# Nanobody mutations at the surface of a HotDog ACOT-type domain

## The target surface

The surface covered by the binder, on a HotDog ACOT-type domain-containing protein, comprised several β-strands, their adjoining loops and part of a helix. The binder was a nanobody (VHH). All structures and binding effects were predicted by computation, and none was measured experimentally.

Target sequence: MWWDSRRVSARSIVREMSEPRSSEPVVLLNEVFPGDTNALDTLFGGRLMSIMDTAAGMAASQFAHNEFVTVSVDALKFKRPAYQGDVIRTIATVVWTSRRTVGVLVRSCRMTRSNWDPEEICSGFFFMVAIDDSMRPVEVPQFNPTSEEQKELWNSAQRARDAMR

Starting nanobody sequence: EVQLVESGGGLVQPGRSLTLSCAASGFTVSNYRTGWYRQAPGKQRELVAAILGRESYYADSVKGRFTISRDNAKNSIYLQMNSLRPEDTALYYCAATKLGLDMDEEYWGQGTQVTVSS

Computed backbone of the complex, before any changes:
Amino acid sequence: MWWDSRRVSARSIVREMSEPRSSEPVVLLNEVFPGDTNALDTLFGGRLMSIMDTAAGMAASQFAHNEFVTVSVDALKFKRPAYQGDVIRTIATVVWTSRRTVGVLVRSCRMTRSNWDPEEICSGFFFMVAIDDSMRPVEVPQFNPTSEEQKELWNSAQRARDAMR
Amino acid sequence: EVQLVESGGGLVQPGRSLTLSCAASGFTVSNYRTGWYRQAPGKQRELVAAILGRESYYADSVKGRFTISRDNAKNSIYLQMNSLRPEDTALYYCAATKLGLDMDEEYWGQGTQVTVSS
Repeated sequence: MWWDSRRVSARSIVREMSEPRSSEPVVLLNEVFPGDTNALDTLFGGRLMSIMDTAAGMAASQFAHNEFVTVSVDALKFKRPAYQGDVIRTIATVVWTSRRTVGVLVRSCRMTRSNWDPEEICSGFFFMVAIDDSMRPVEVPQFNPTSEEQKELWNSAQRARDAMR
Repeated sequence: EVQLVESGGGLVQPGRSLTLSCAASGFTVSNYRTGWYRQAPGKQRELVAAILGRESYYADSVKGRFTISRDNAKNSIYLQMNSLRPEDTALYYCAATKLGLDMDEEYWGQGTQVTVSS
């Protein structure tokens, strides 16, 4: 094989100013429109996945300032349906990293416009690979968990990744 | 059996057009970053164009002249090469890569020769 799928990025680790990165959450609000629902007025699972993936990509981009591609989604659990007219709040947080990959915990809740009490509808880990302008993988800054909660989330993401065999 | 089969190469005069095709079998092309690479004698292989989802990439040397496309129904990718120049002469390879957590799946075709000369 004469082609190596890996190549050194123009963003070599020596040239890039790397600093500790915080994993501030990304919060999105979306309305469930009629075109987003099936005949029972429930939100399509595929549409919800698209919303969650968008939030995950934004969280990854905010953390590493790259474009990202989702390579796997794990520990995904659909807990409740959402309905036409609901507001979906999606919170995405980078909780784990490897050399070129970030793990993003994504949680979505439903709320009605008359009652803003959130009910969780879905959560999962989105594993995303950073890419450059030529769509080649590049290294990411490393997330360093410091609180006990962050360490537990890191371990949960690591277990989710390890279970993907 | 995974295969990428290129076709459409040949000898053309400068300024003319050529379309390269790459038929994929054994995997679904839309799930992969796919593209065209070329290698001229004595030079390193270079990425010419790539497509991933709805995004496309082009090397500066071909931007505006080459267009990559994907036909999911035919499980194929194409490279439309317009305004060909002698420096476009190379062996052109179709490649597909699926990005993974730690390692990528990568497949290559055998290559098709494009020669641009008077």

Residues were numbered sequentially along each chain, without an antibody numbering scheme. Each mutant was made from, and compared with, the best design so far, termed the baseline.

## The binder's CDR loops

D104→F replaced an acidic CDR3 residue with an aromatic one. The starting nanobody could not be placed reliably on the target, so none of its residues had assignable partners. The mutant was predicted to bind worse. Its placement was also uncertain, leaving no contacts to explain the result.

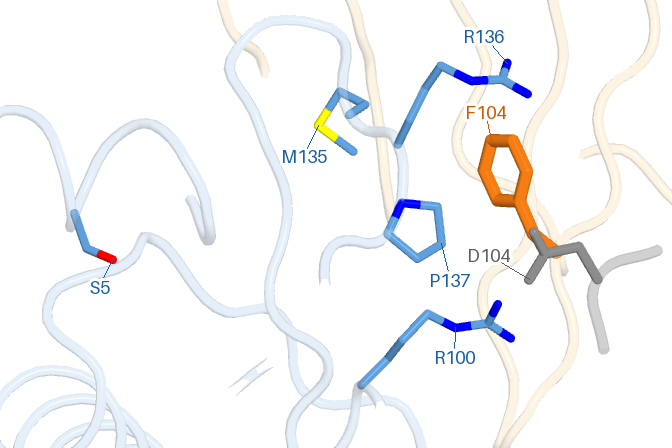
Binder mutation D104→F, with the old side chain in gray, the new one in orange, and target residues including R100, M135 and P137 in blue. Only one of the repeated predictions is pictured each time, with dashes for its possible hydrogen bonds; only those that persist from model to model count as bonds in the text.

In CDR1, R33→K kept the positive charge but exchanged a guanidinium group for an amine. Predicted binding was reduced. No dependable binding mode emerged, although the result suggested that charge alone did not substitute for arginine.

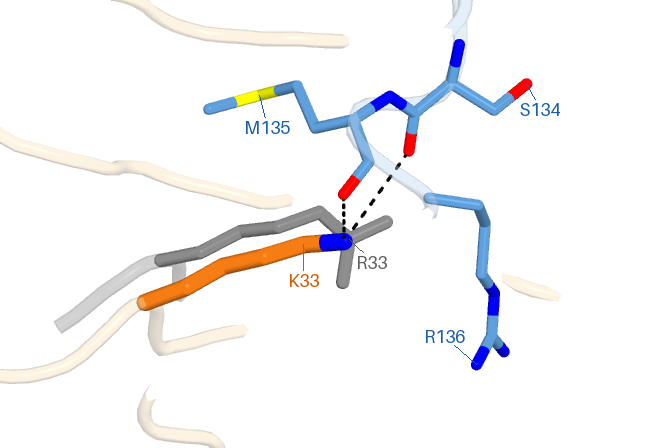
Binder mutation R33→K with target S134, M135 and R136.

R33→E/S56→W reversed that charge and put a bulky indole in place of a small CDR2 hydroxyl. The pair was predicted to impair binding. The complex remained ill-defined, and the effects of the two mutations could not be separated.

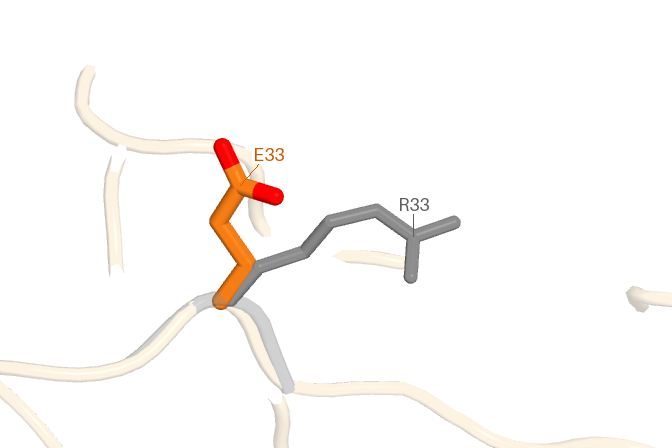
Binder mutation R33→E, with the old binder superimposed on the new pose and no target residue near enough to draw.

R33→G/D104→R removed the CDR1 side chain and made the CDR3 position basic. This combination was expected to hurt binding, for reasons that its uncertain placement left open.

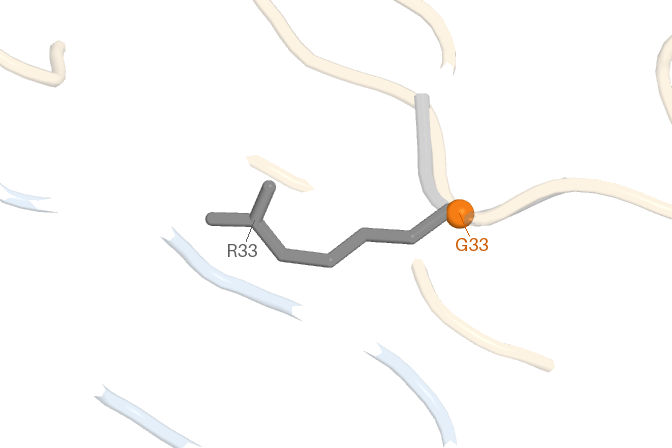
Binder mutation R33→G, with the old binder overlaid on the new pose and no target residue within drawing range.

Within CDR2, L52→F/Y57→M introduced one aromatic ring and replaced another with a flexible thioether. The mutant was predicted to bind worse, again without a trustworthy interface to interpret. The starting sequence remained the baseline.

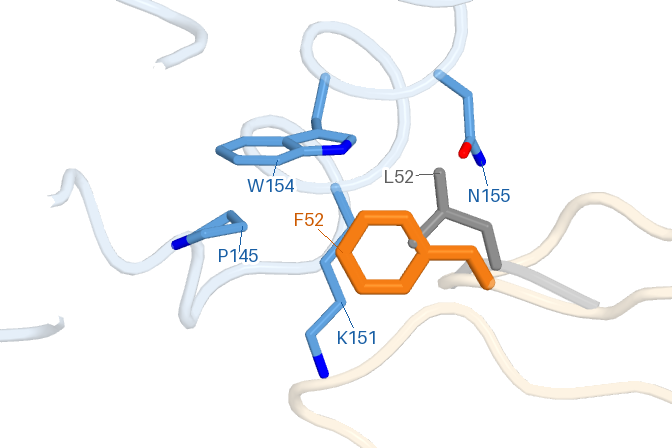
Binder mutation L52→F with target P145, K151, W154 and N155, the old binder superimposed on the new pose.

## CDR3 and CDR1

M103→D exchanged a hydrophobic CDR3 residue, whose partners were unknown, for a short acidic one. Predicted binding was improved, and the mutation was carried forward. The nanobody now adopted a defined position, with its D103 joined to target R100 by a backbone hydrogen bond. A small polar residue may have suited this arginine-bearing loop better than methionine did, although a backbone bond could not by itself explain a side-chain preference.

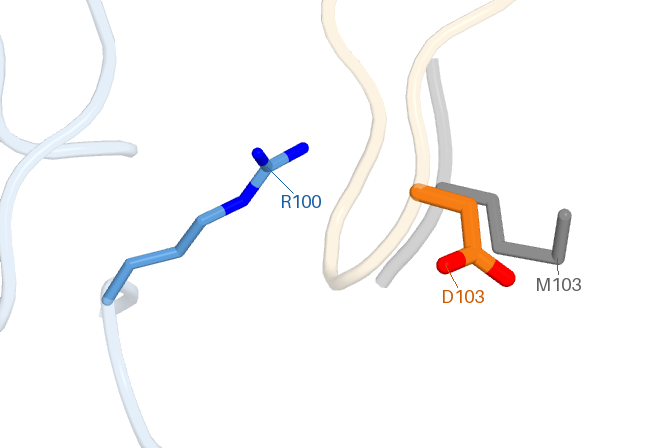
Binder mutation M103→D beside target R100.

D102→Q/D104→F removed the charges on either side of that position. In the baseline, binder D102 formed a hydrogen bond with target S98 and a salt bridge with target R161, while binder D104 formed a salt bridge with target R100. The mutant was predicted to bind far worse. It could no longer be placed reliably, plausibly because neither an amide nor a phenyl ring could pair ionically with the arginines.

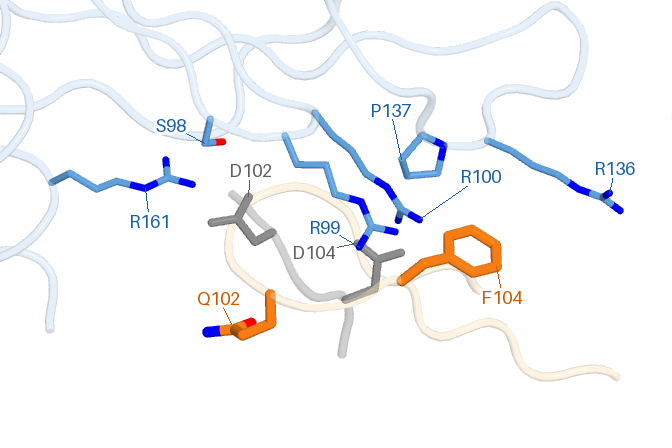
Binder mutations D102→Q/D104→F with target residues including S98, R100 and R161.

R33→D/D103→L altered two points of contact. Binder R33 had rested against target M135 and hydrogen-bonded to its backbone, and binder D103 had made the backbone bond to target R100. Predicted binding was greatly reduced, and the defined binding mode disappeared. Aspartate probably lacked the reach and hydrogen-bond donors of arginine, but the return of a hydrophobic residue at 103 may also have contributed.

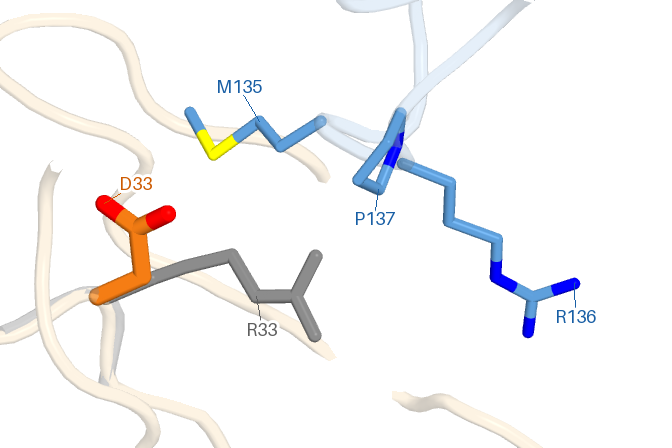
Binder mutation R33→D with target M135, R136 and P137, the mutant overlaid on the earlier design's pose.

D103→T placed a neutral polar side chain on the residue that shared a backbone bond with target R100. Predicted binding was essentially unchanged, and the baseline kept aspartate. Threonine preserved the bond, suggesting that this position did not need a negative charge.

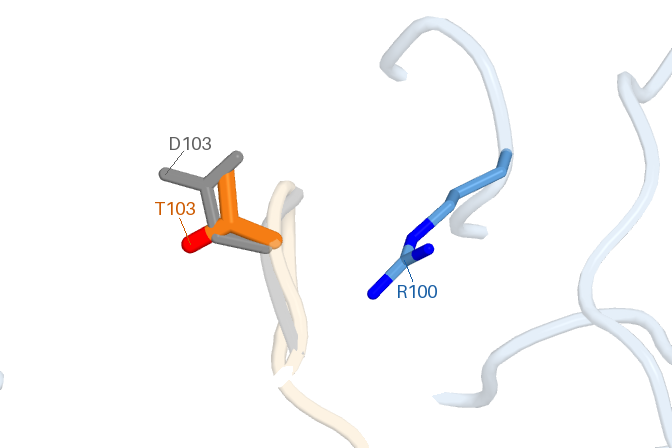
Binder mutation D103→T beside target R100.

## CDR3 against the target's strands and helix

L101→H introduced a polar ring where the binder's leucine had lain against target V71, F127, R161 and M164, with backbone hydrogen bonds to target R100 and T101. The mutation was predicted to impair binding severely. No reliable arrangement remained, possibly because imidazole was a poor match for these largely nonpolar surroundings.

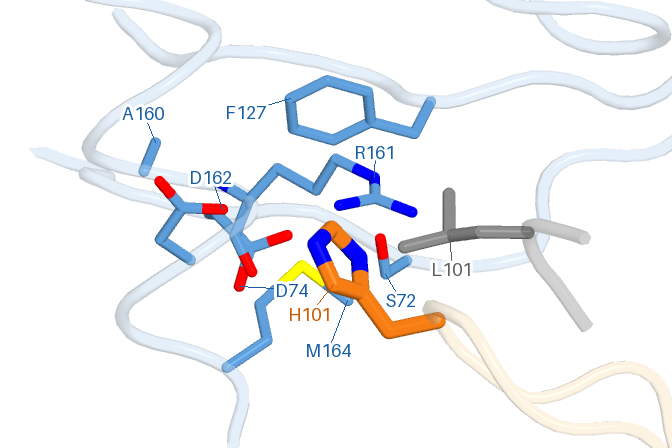
Binder mutation L101→H with target residues including F127, R161 and M164, the mutant superimposed on the earlier design's pose.

L101→I kept an aliphatic side chain among the same target neighbors but moved its branch nearer the backbone. This mutant was predicted to bind better and became the baseline. Isoleucine retained the backbone bonds and the contacts with target F127 and R161, while trading target V71 and M164 for W96 and T101. Because the two side chains were isomers, the gain probably reflected a better fit in shape.

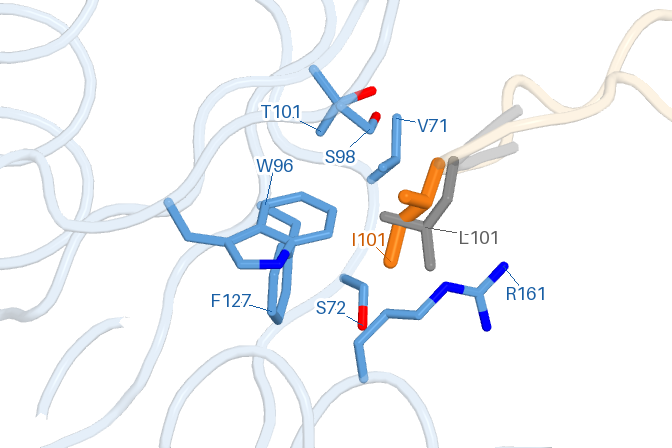
Binder mutation L101→I with target residues including V71, W96, T101, F127 and R161.

## The CDR2 edge

E55→L/S56→I made two polar CDR2 residues hydrophobic. Each had only grazed target M135. The pair was predicted to improve binding, and both mutations were retained. Binder L55 lightly brushed target E67, V69, I131 and M135, while binder I56 stayed in marginal contact with M135. Removing a negative charge near target E67 and adding nonpolar surface may have helped, but such faint contacts offered only a partial explanation, and neither mutation was tested alone.

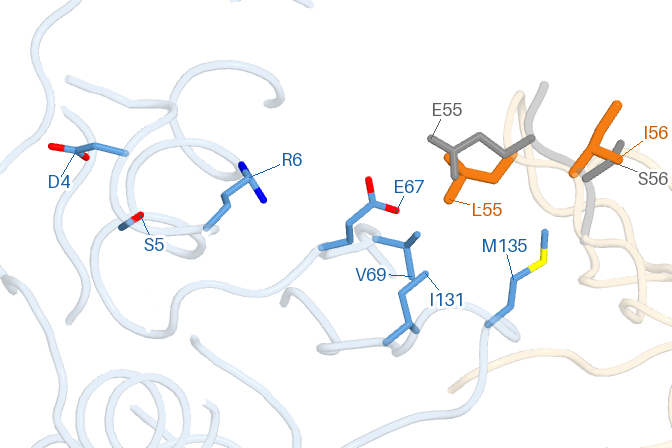
Binder mutations E55→L/S56→I with target residues including E67, V69, I131 and M135.

## CDR3 around target F127, R100 and R161

I101→Y put a large phenolic side chain where isoleucine had nestled against target W96, T101, F127 and R161. It was expected to hurt binding. Tyrosine kept the backbone bonds, contacted target S72, F127 and R161, and gained hydrogen bonds to target S72 and D74. These apparently did not compensate for the lost packing against target W96 and T101.

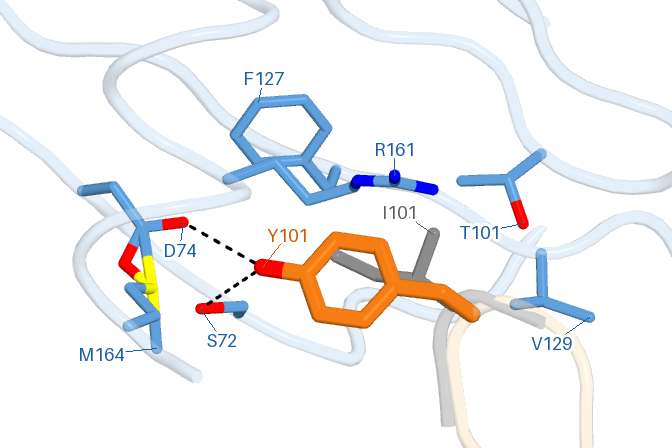
Binder mutation I101→Y with target residues including S72, D74, F127 and R161.

I101→V/D102→S shortened both that isoleucine and the aspartate that had engaged target S98 and R161. Predicted binding was sharply reduced. Valine maintained the backbone bonds and met target T101 and R161, but no longer packed against W96 or F127. Serine merely skimmed target R100. Lost packing and lost polar bonds were both plausible causes, in unknown proportions.

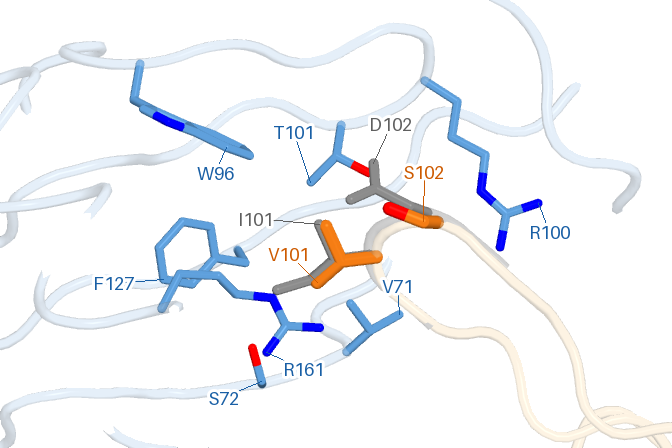
Binder mutations I101→V/D102→S with target residues including W96, R100, T101, F127 and R161.

D102→N/D104→E neutralized the aspartate bonded to target S98 and R161 and lengthened the one paired with target R100. The mutant was predicted to bind much worse. Binder N102 still hydrogen-bonded to S98, and binder E104 still paired with R100, but the salt bridge to R161 was gone. That loss was the likeliest cause, although a cost from the longer glutamate could not be excluded.

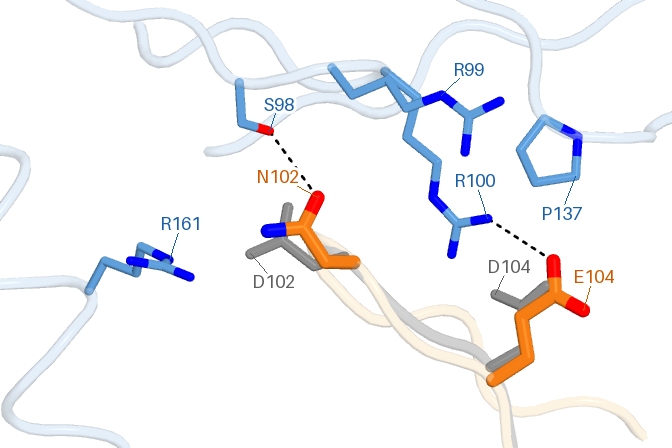
Binder mutations D102→N/D104→E with target residues including S98, R100 and R161.

## The interface as a whole

The best design of the series carried E55→L/S56→I/L101→I/M103→D. It was predicted to bind far better than the starting nanobody, and its interface was modelled with moderate confidence.

Final nanobody sequence: EVQLVESGGGLVQPGRSLTLSCAASGFTVSNYRTGWYRQAPGKQRELVAAILGRLIYYADSVKGRFTISRDNAKNSIYLQMNSLRPEDTALYYCAATKLGIDDDEEYWGQGTQVTVSS

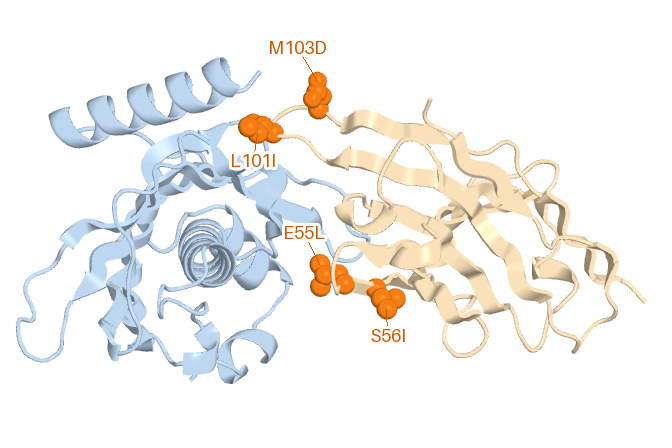
The final complex, with the target in pale blue, the binder in pale orange, and side chains differing from the start as orange spheres.

The predictions favored an interface carried by CDR3, with binder G100, I101 and D103 making backbone hydrogen bonds to target R100. At binder position 101 they favored isoleucine, which reached both W96 and F127 of the target, over leucine, histidine or tyrosine. Aspartates at binder positions 102 and 104 complemented target R161 and R100, respectively, while position 103 accepted either of two small polar residues, aspartate or threonine.

Around this core, binder R33 engaged target M135, binder Y57 lay against target S134 and M135, and binder L52 and L99 met target V69 and P137, respectively. The predictions favored keeping arginine at binder position 33 and an aliphatic pair at 55 and 56. They disfavored polar rings at 101, as well as every mutant that removed the charge at 102, although each of the latter carried a second mutation.